# Designing a minibinder against a bacterial ferritin-like domain-containing protein

Target sequence: MKSMEDLFLHGLQDIYMAEKRILQNLPKMAKKVQTSELKQALERHQTETQQQVQRLEEVFKMIGQKPKGIECKAIDGIIGEAQDMMQEIEDEDVRDAAILADAQAVEHYEITRYGTLTAWAKELGHDDAAALLHQTLEEEKRTDEMLSKMAKQKVNKAAA

Starting binder sequence: QTRHERVLERIISGQTRGLTQLITEFREAVESGDTERAINTAEEIETQIKYDAKSLIYALRQNQ

Folding the sequences together gives this model.
């Protein structure tokens, strides 16, 4: 890689794969969840993530590139730990708390990446791409805020 | 329709789908008599509007 444009493209390809991995994992998490509000939140986020993948494809088009993913080791690690915890925790209330925590770890990874990609797109003069990437950033922040509230008000209390 | 107007429409289209889903869930909670779920969903709608507005403001400011 020689340029910020190359780094931006690499970052888009990384998060594109990450979104696809997240999309594959969300139904598995939702299936294991007992708390109806958490299950509904994960199902809504699955639909939202599908739109975020399509939005990334629009961003690739704006910069004249084909949508292409590359391995995202970070998301694979987060998802792998989440899957291990879902297998190891027998108590349904404790498992819901762990699933919620794992979902928030995923959201914070996305918040970090979309914040960075938005800033790089802006610096590179890709203003329309920055607007689309920022939309996803705000969606992930919203999801994280709702998960934090649900944890405090219900899921962690039930597990305690 | 300008390029920027098309970007705004893409953003609004996604926001409309998200809010429509939450409003549907709110209606279902009310119809089932689940007041706690209805209140929680109304609070989620409030949060959604907060972040949707931030996205629209950001997109508009990219044209300045």
């Amino acid at each position: 890689m020689k340029s910020m444009e190359d780094l931006f493209l690499h970052g888009l390809q990384d998060i594109y794969m990450a979104e696809k991995r997240i999309l594959q994992n969300l139904p598995k998490m939702a299936k294991k969840v007992q708390t109806s509000e958490l299950k509904q939140a994960l199902e809504r986020h699955q639909t939202e993530t599908q739109q975020q993948v399509q939005r990334l494809e629009e961003v690739f088009k704006m910069i004249g590139q084909k949508p292409k993913g590359i391995e995202c080791k970070a998301i694979d690690g987060i998802i792998g730990e989440a899957q291990d915890m879902m297998q190891e925790i027998e108590d349904e209330d404790v498992r819901d708390a762990a699933i919620l925590a794992d979902a928030q770890a995923v959201e914070h990874y996305e918040i970090t990446r979309y914040g960075t990609l938005t800033a790089w797109a802006k610096e590179l003069g890709h203003d329309d791409a920055a607007a689309l990437l920022h939309q996803t950033l705000e969606e992930e922040k919203r999801t994280d805020e709702m998960l934090s509230k649900m944890a405090k008000q219900k899921v962690n209390k039930a597990a305690a | 329709q300008t390029r920027h107007e098309r970007v705004l429409e893409r953003i609004i289209s996604g926001q409309t789908r998200g809010l429509t889903q939450l409003i549907t869930e709110f209606r279902e909670a009310v119809e089932s008599g689940d007041t706690e779920r209805a209140i929680n969903t109304a609070e989620e709608i409030e949060t959604q509007i907060k972040y949707d507005a931030k996205s629209l403001i950001y997109a508009l400011r990219q044209n300045q």

All structures and binding effects described here were computed, and none is an experimental result.

## The first helix and its neighbours

The first candidate added V7K and G14Y to the starting binder, which served as the template, the best design so far. Predicted binding was greatly reduced, and no reliable complex emerged. The binder's Val7 had rested against target Asp128 and Leu132, while Gly14 had no steady partner. Either larger side chain may have crowded the interface.

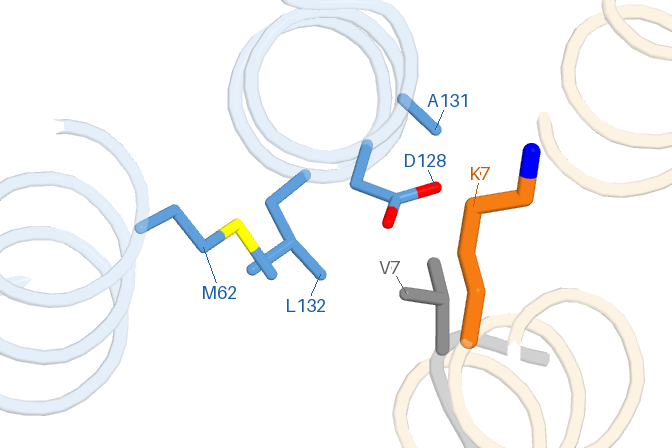
V7K near target Asp128 and Leu132, with the old side chain gray, the new one orange and target residues blue. Throughout, dashed lines are the polar contacts of just the one model drawn; the text counts only contacts that most of the models share.

With R3H, I11Y and Q48D, computed binding went far down and the placement became uncertain. The mutations replaced binder residues that had formed a salt bridge with target Asp128, packed against Gln135 and hydrogen-bonded to Arg142, respectively. Any of these could have mattered.

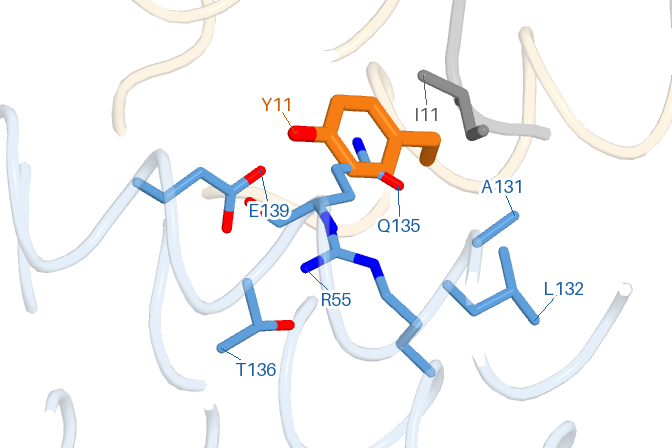
I11Y, overlaid on the template's pose, near target Leu132 and Gln135.

The pair E25D and R37T was predicted to be neutral, so the template stayed. The binder's shorter Asp25 still formed a salt bridge with target Arg44, and position 37 had no lasting contact in either form.

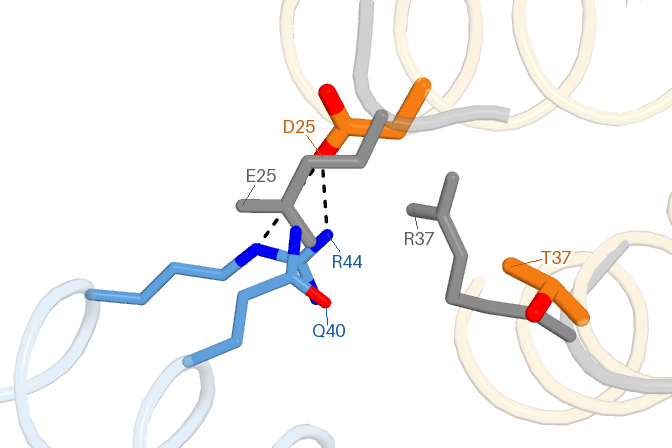
E25D and R37T with target Gln40 and Arg44.

## The ends and edges of the interface

R17H, K54E and Y58I together were predicted to be strongly deleterious, leaving no dependable pose. On the binder's second helix, Tyr58 had covered target Thr118, Ala130, Ala131 and His134, a patch that isoleucine might fill poorly. The binder's Lys54 had lain against target Glu138, whereas Arg17 only grazed Gln51.

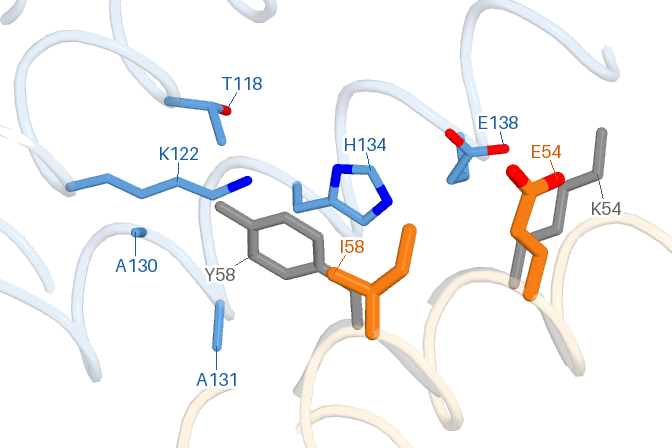
Y58I and K54E near target Thr118, Ala130, Ala131, His134 and Glu138.

A candidate carrying R3Y, Q21W and Q62D had reduced predicted binding. Binder Tyr3 packed against target Met62 and Asp128 but gave up the salt bridge, while Asp62 gained one with target Lys122. Binder Trp21 settled against target Arg44, which lost its salt bridges to the binder's Glu25 and Glu44. The new contacts apparently did not repay these losses.

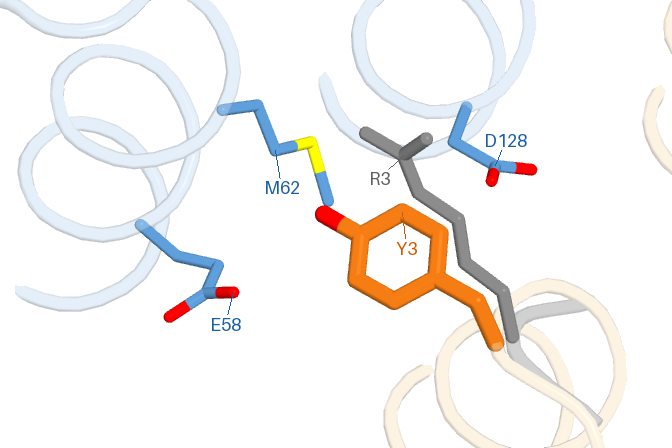
R3Y with target Glu58, Met62 and Asp128.

Computed binding went down with Q21K and K54G. The binder's Lys21 only brushed target Arg44, as glutamine had. Gly54 lost the packing against target Glu138, and binder Tyr51 stopped packing against Glu145. Glycine may also have loosened the helix, and polar contacts gained elsewhere did not compensate.

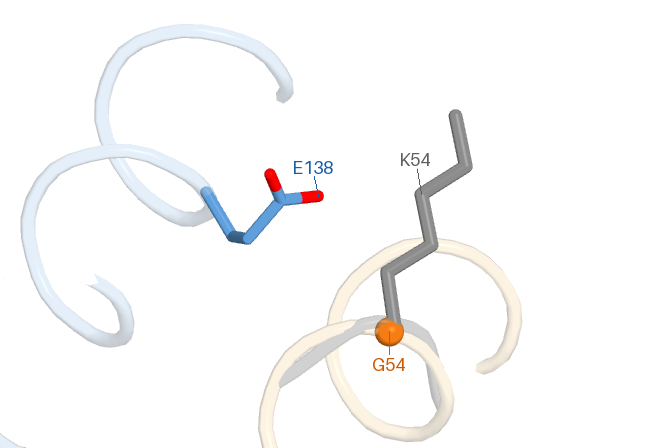
K54G beside target Glu138.

For R17V, Q21E and S55Q, predicted binding was sharply reduced, with no trustworthy placement. Binder positions 17 and 21 had been marginal contacts, but Ser55 sat against target Gln135, where a longer side chain may have fitted badly.

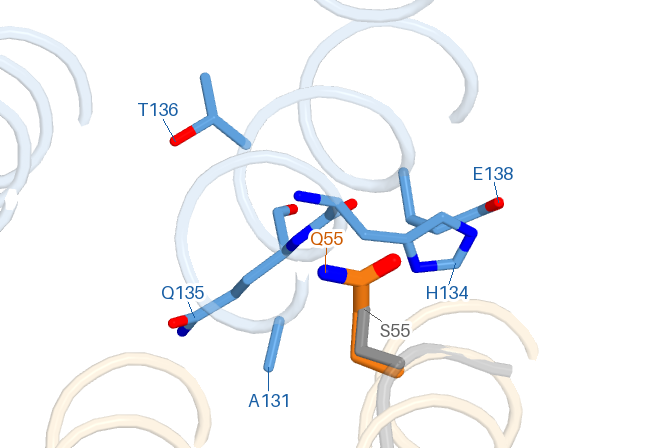
S55Q, overlaid on the template's pose, near target His134, Gln135 and Glu138.

## The middle of the second helix

Combining E44K, K50E and Y51M sent computed binding far down and left the pose unresolved. The charge reversals put binder Lys44 where target Arg44 had found an acidic partner, and binder Glu50 where target Glu145 had found a basic one, so repulsion was plausible. Methionine also lacked the ring that binder Tyr51 had laid across target Glu138, Lys141, Arg142 and Glu145.

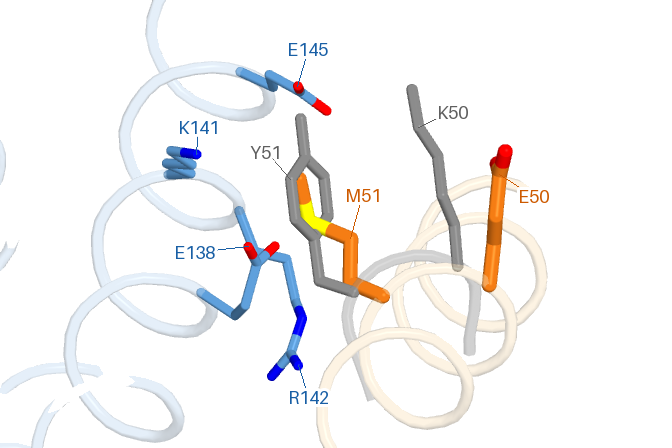
Y51M and K50E near target Glu138, Lys141, Arg142 and Glu145.

E44S with Y51H was predicted to be beneficial and became the template. The binder's His51 retained most of tyrosine's packing and hydrogen-bonded to target Glu138 as well as Glu145. Binder Ser44 still touched target Met146 but lost the salt bridge to Arg44. The compact, polar histidine ring was the likelier source of the gain, although it was not tested alone.

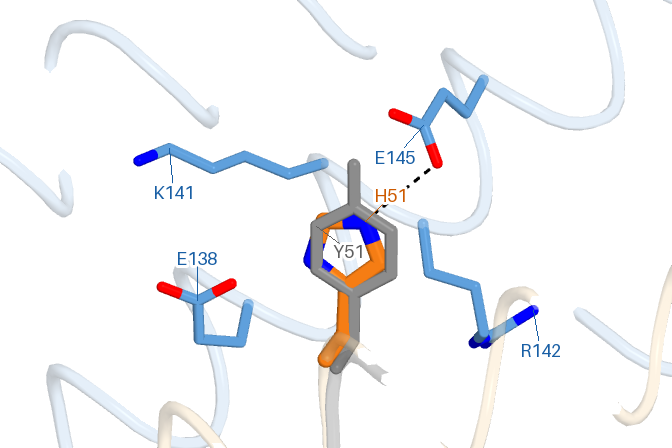
Y51H among target Glu138, Lys141, Arg142 and Glu145.

Predicted binding was improved by Q21R, T47I and Q48T, and all were carried forward. The binder's Arg21 still lay against target Arg44 and added a hydrogen bond to the target's Thr47. Binder Ile47 kept its contacts with target Arg142, Glu145 and Met146, perhaps matching methionine and the charged residues' carbon stems better than threonine had. Binder Thr48 maintained the packing against Arg142.

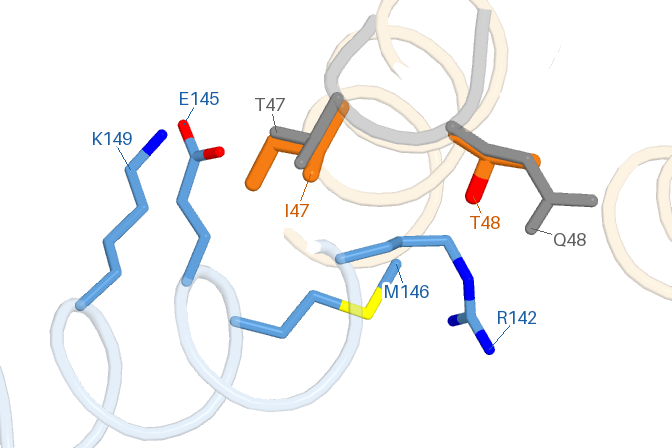
T47I and Q48T near target Arg142, Glu145 and Met146.

The set L22G, E43R and I47L was predicted to be highly deleterious and gave no convincing complex. Glycine removed the binder side chain that Leu22 had rested on target Arg44. Binder Arg43 replaced a salt bridge to target Lys149 with a potential repulsion, and Leu47 changed the shape presented to target Met146.

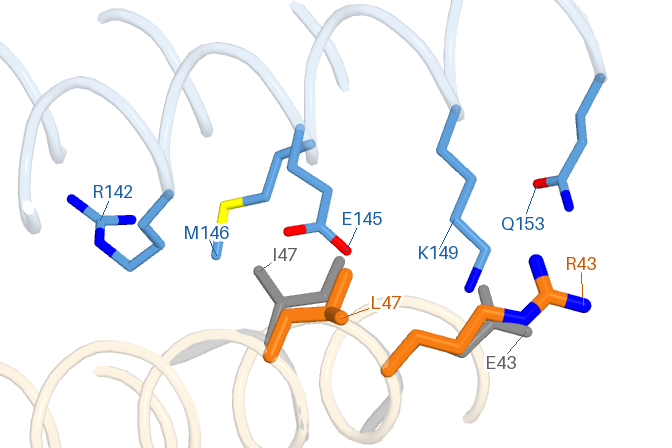
I47L and E43R, overlaid on the template's pose, near target Met146 and Lys149.

## Contacts along both helices

After R3K, H4W and K50E, computed binding went steeply down and the binder could not be placed reliably. Its Arg3 and His4 had both met target Asp128, the latter through a hydrogen bond that bulky tryptophan might not reproduce. Binder Glu50 again ruled out the salt bridge with target Glu145.

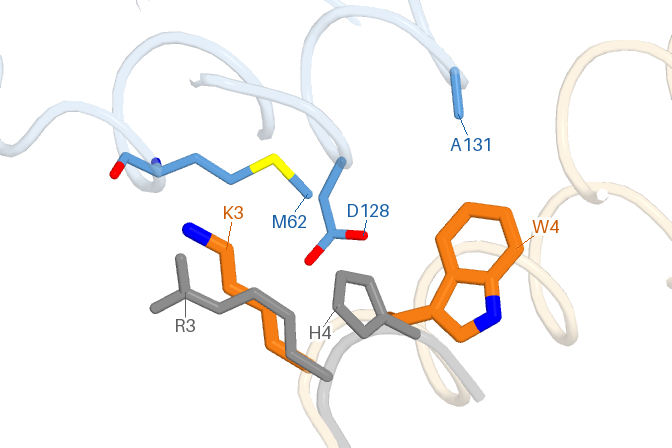
R3K and H4W, overlaid on the template's pose, near target Met62, Asp128 and Ala131.

R10H, I11V and Y58G greatly reduced predicted binding. The binder's His10 lost the salt bridge with target Glu58, although Val11 still reached Gln135. Binder Gly58 merely skimmed target His134, vacating the patch that tyrosine had covered. Gln62 of the binder picked up contacts there, apparently too little to replace a ring.

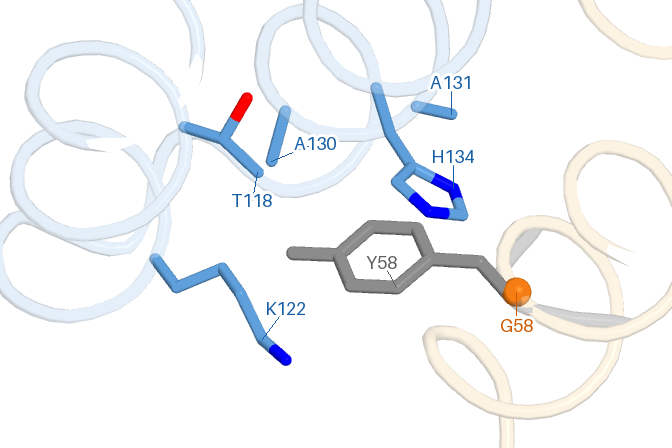
Y58G near target Thr118, Ala130, Ala131 and His134.

With R3I and L22K, predicted binding was again much reduced, and no credible pose was found. Binder Ile3 could offer no positive charge to target Asp128. Binder Lys22 introduced one where leucine had packed against target Arg44, possibly causing repulsion.

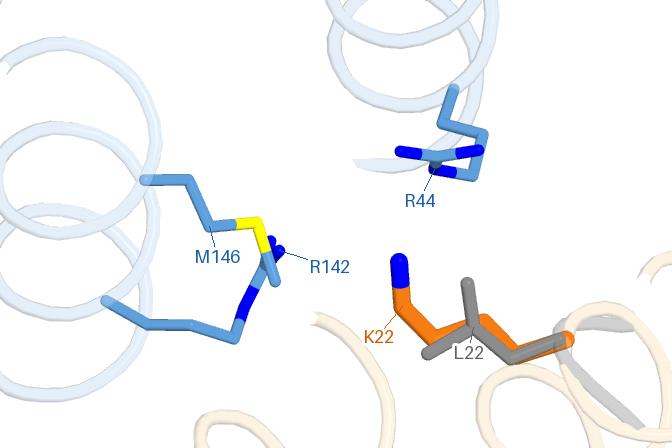
L22K, overlaid on the template's pose, near target Arg44, Arg142 and Met146.

V7T, G14D and S44E raised computed binding and formed the new template. The binder's Thr7, similar in shape to valine, kept its packing against target Asp128 and Leu132 and added a hydrogen bond to Asp128. Binder Asp14 turned an unused position into a salt bridge with target Arg55 and a hydrogen bond with Gln135. The restored binder Glu44 paired with target Arg44 and Arg142, and binder Ile11 extended its packing to Ala131 and Leu132. The credit could not be divided among the mutations.

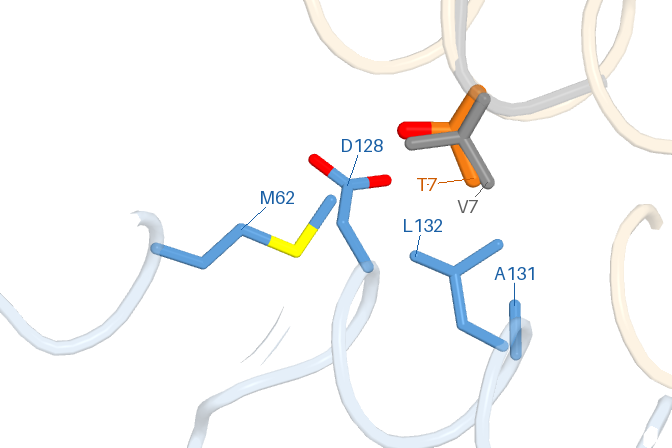
V7T near target Asp128, Ala131 and Leu132.

Predicted binding was essentially unchanged by R3Q, K54E and Y58F, which were not kept. The binder's Phe58 covered the same patch as tyrosine, suggesting that the ring mattered more than the hydroxyl. Binder Gln3 touched target Asp128 without a salt bridge, and Glu54 still packed against target Glu138 despite their like charges. Neither original charge seemed essential in this setting.

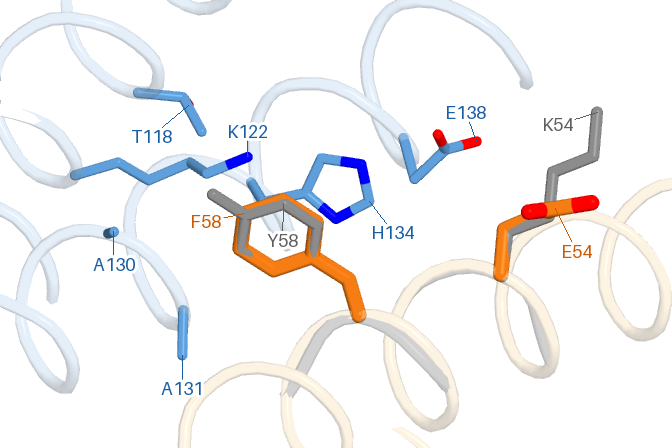
Y58F and K54E near target Thr118, Ala130, Ala131, His134 and Glu138.

D14E and S55V were jointly predicted to be neutral, leaving the template in place. The binder's Glu14 retained the links to target Arg55 and Gln135 but came close to the like-charged Glu139. Binder Val55 packed against target Gln135 and Glu138, which serine had only grazed, while Ile11 and His51 lost some packing. These changes may have cancelled out.

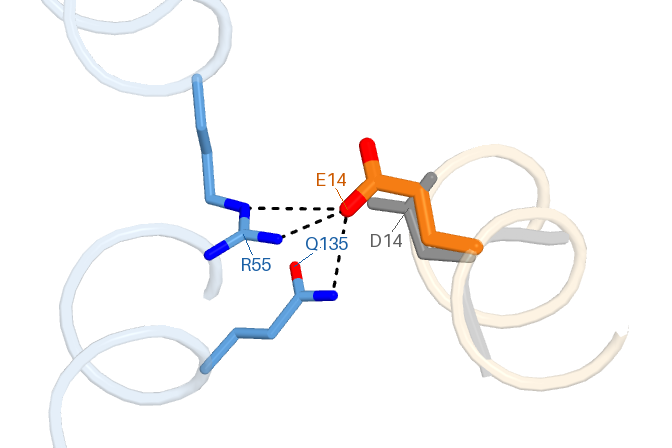
D14E with target Arg55 and Gln135.

T48Q, H51S and Y58F drove computed binding far down. The binder's Gln48 hydrogen-bonded to target Arg142, and Phe58 still covered its patch. Binder Ser51, however, kept only a hydrogen bond to the backbone of target Glu138, and binder Lys50 lost its salt bridge with Glu145. Because Gln48 and Phe58 had each been tolerated before, losing the ring at position 51 was the likeliest cause.

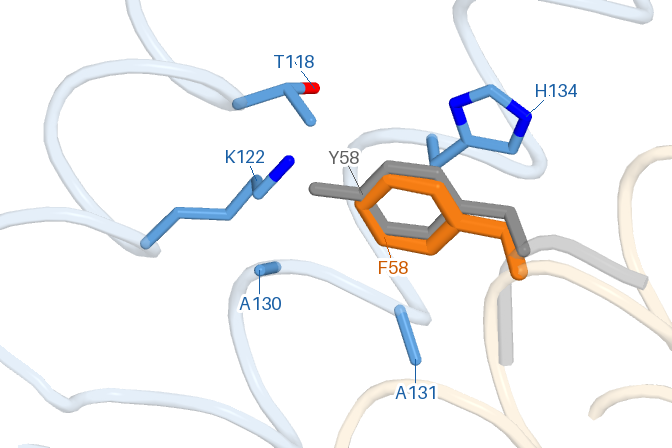
Y58F near target Thr118, Lys122, Ala130, Ala131 and His134.

## What the target asks of a binder

The best design carried V7T, G14D, Q21R, T47I, Q48T and Y51H. It had a confidently modelled interface and far better predicted binding than the starting binder.

Final binder sequence: QTRHERTLERIISDQTRGLTRLITEFREAVESGDTERAINTAEEIEITIKHDAKSLIYALRQNQ

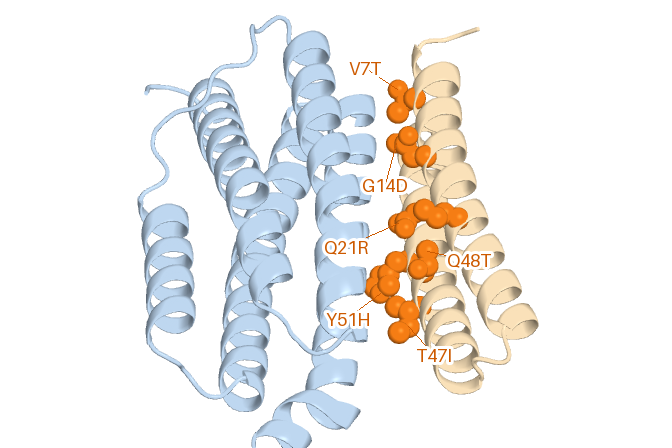
The final complex, with the target pale blue, the binder pale orange and side chains that differ from the start as orange spheres.

On the binder's second helix, the predictions favored rings at two positions: histidine at 51, between target Glu138 and Glu145, and tyrosine or phenylalanine at 58, over Thr118, Ala130, Ala131 and His134. They also favored binder Ile47 against target Met146, with Thr48 against Arg142. On the first helix, the preferred set was compact Thr7 by target Asp128, hydrophobic Ile11 by Leu132 and Gln135, and Leu22 by Arg44.

Around this core, the predictions favored complementary charges: acids at binder positions 14, 25, 43 and 44, facing target Arg55, Arg44, Lys149 and Arg142, and lysine at 50, facing Glu145. Candidates that reversed the charge at binder position 43, 44 or 50, removed either ring, or put large residues at 4, 7 or 11 all had much lower computed binding. Those changes appear best avoided, with the caution that each was tested alongside other mutations.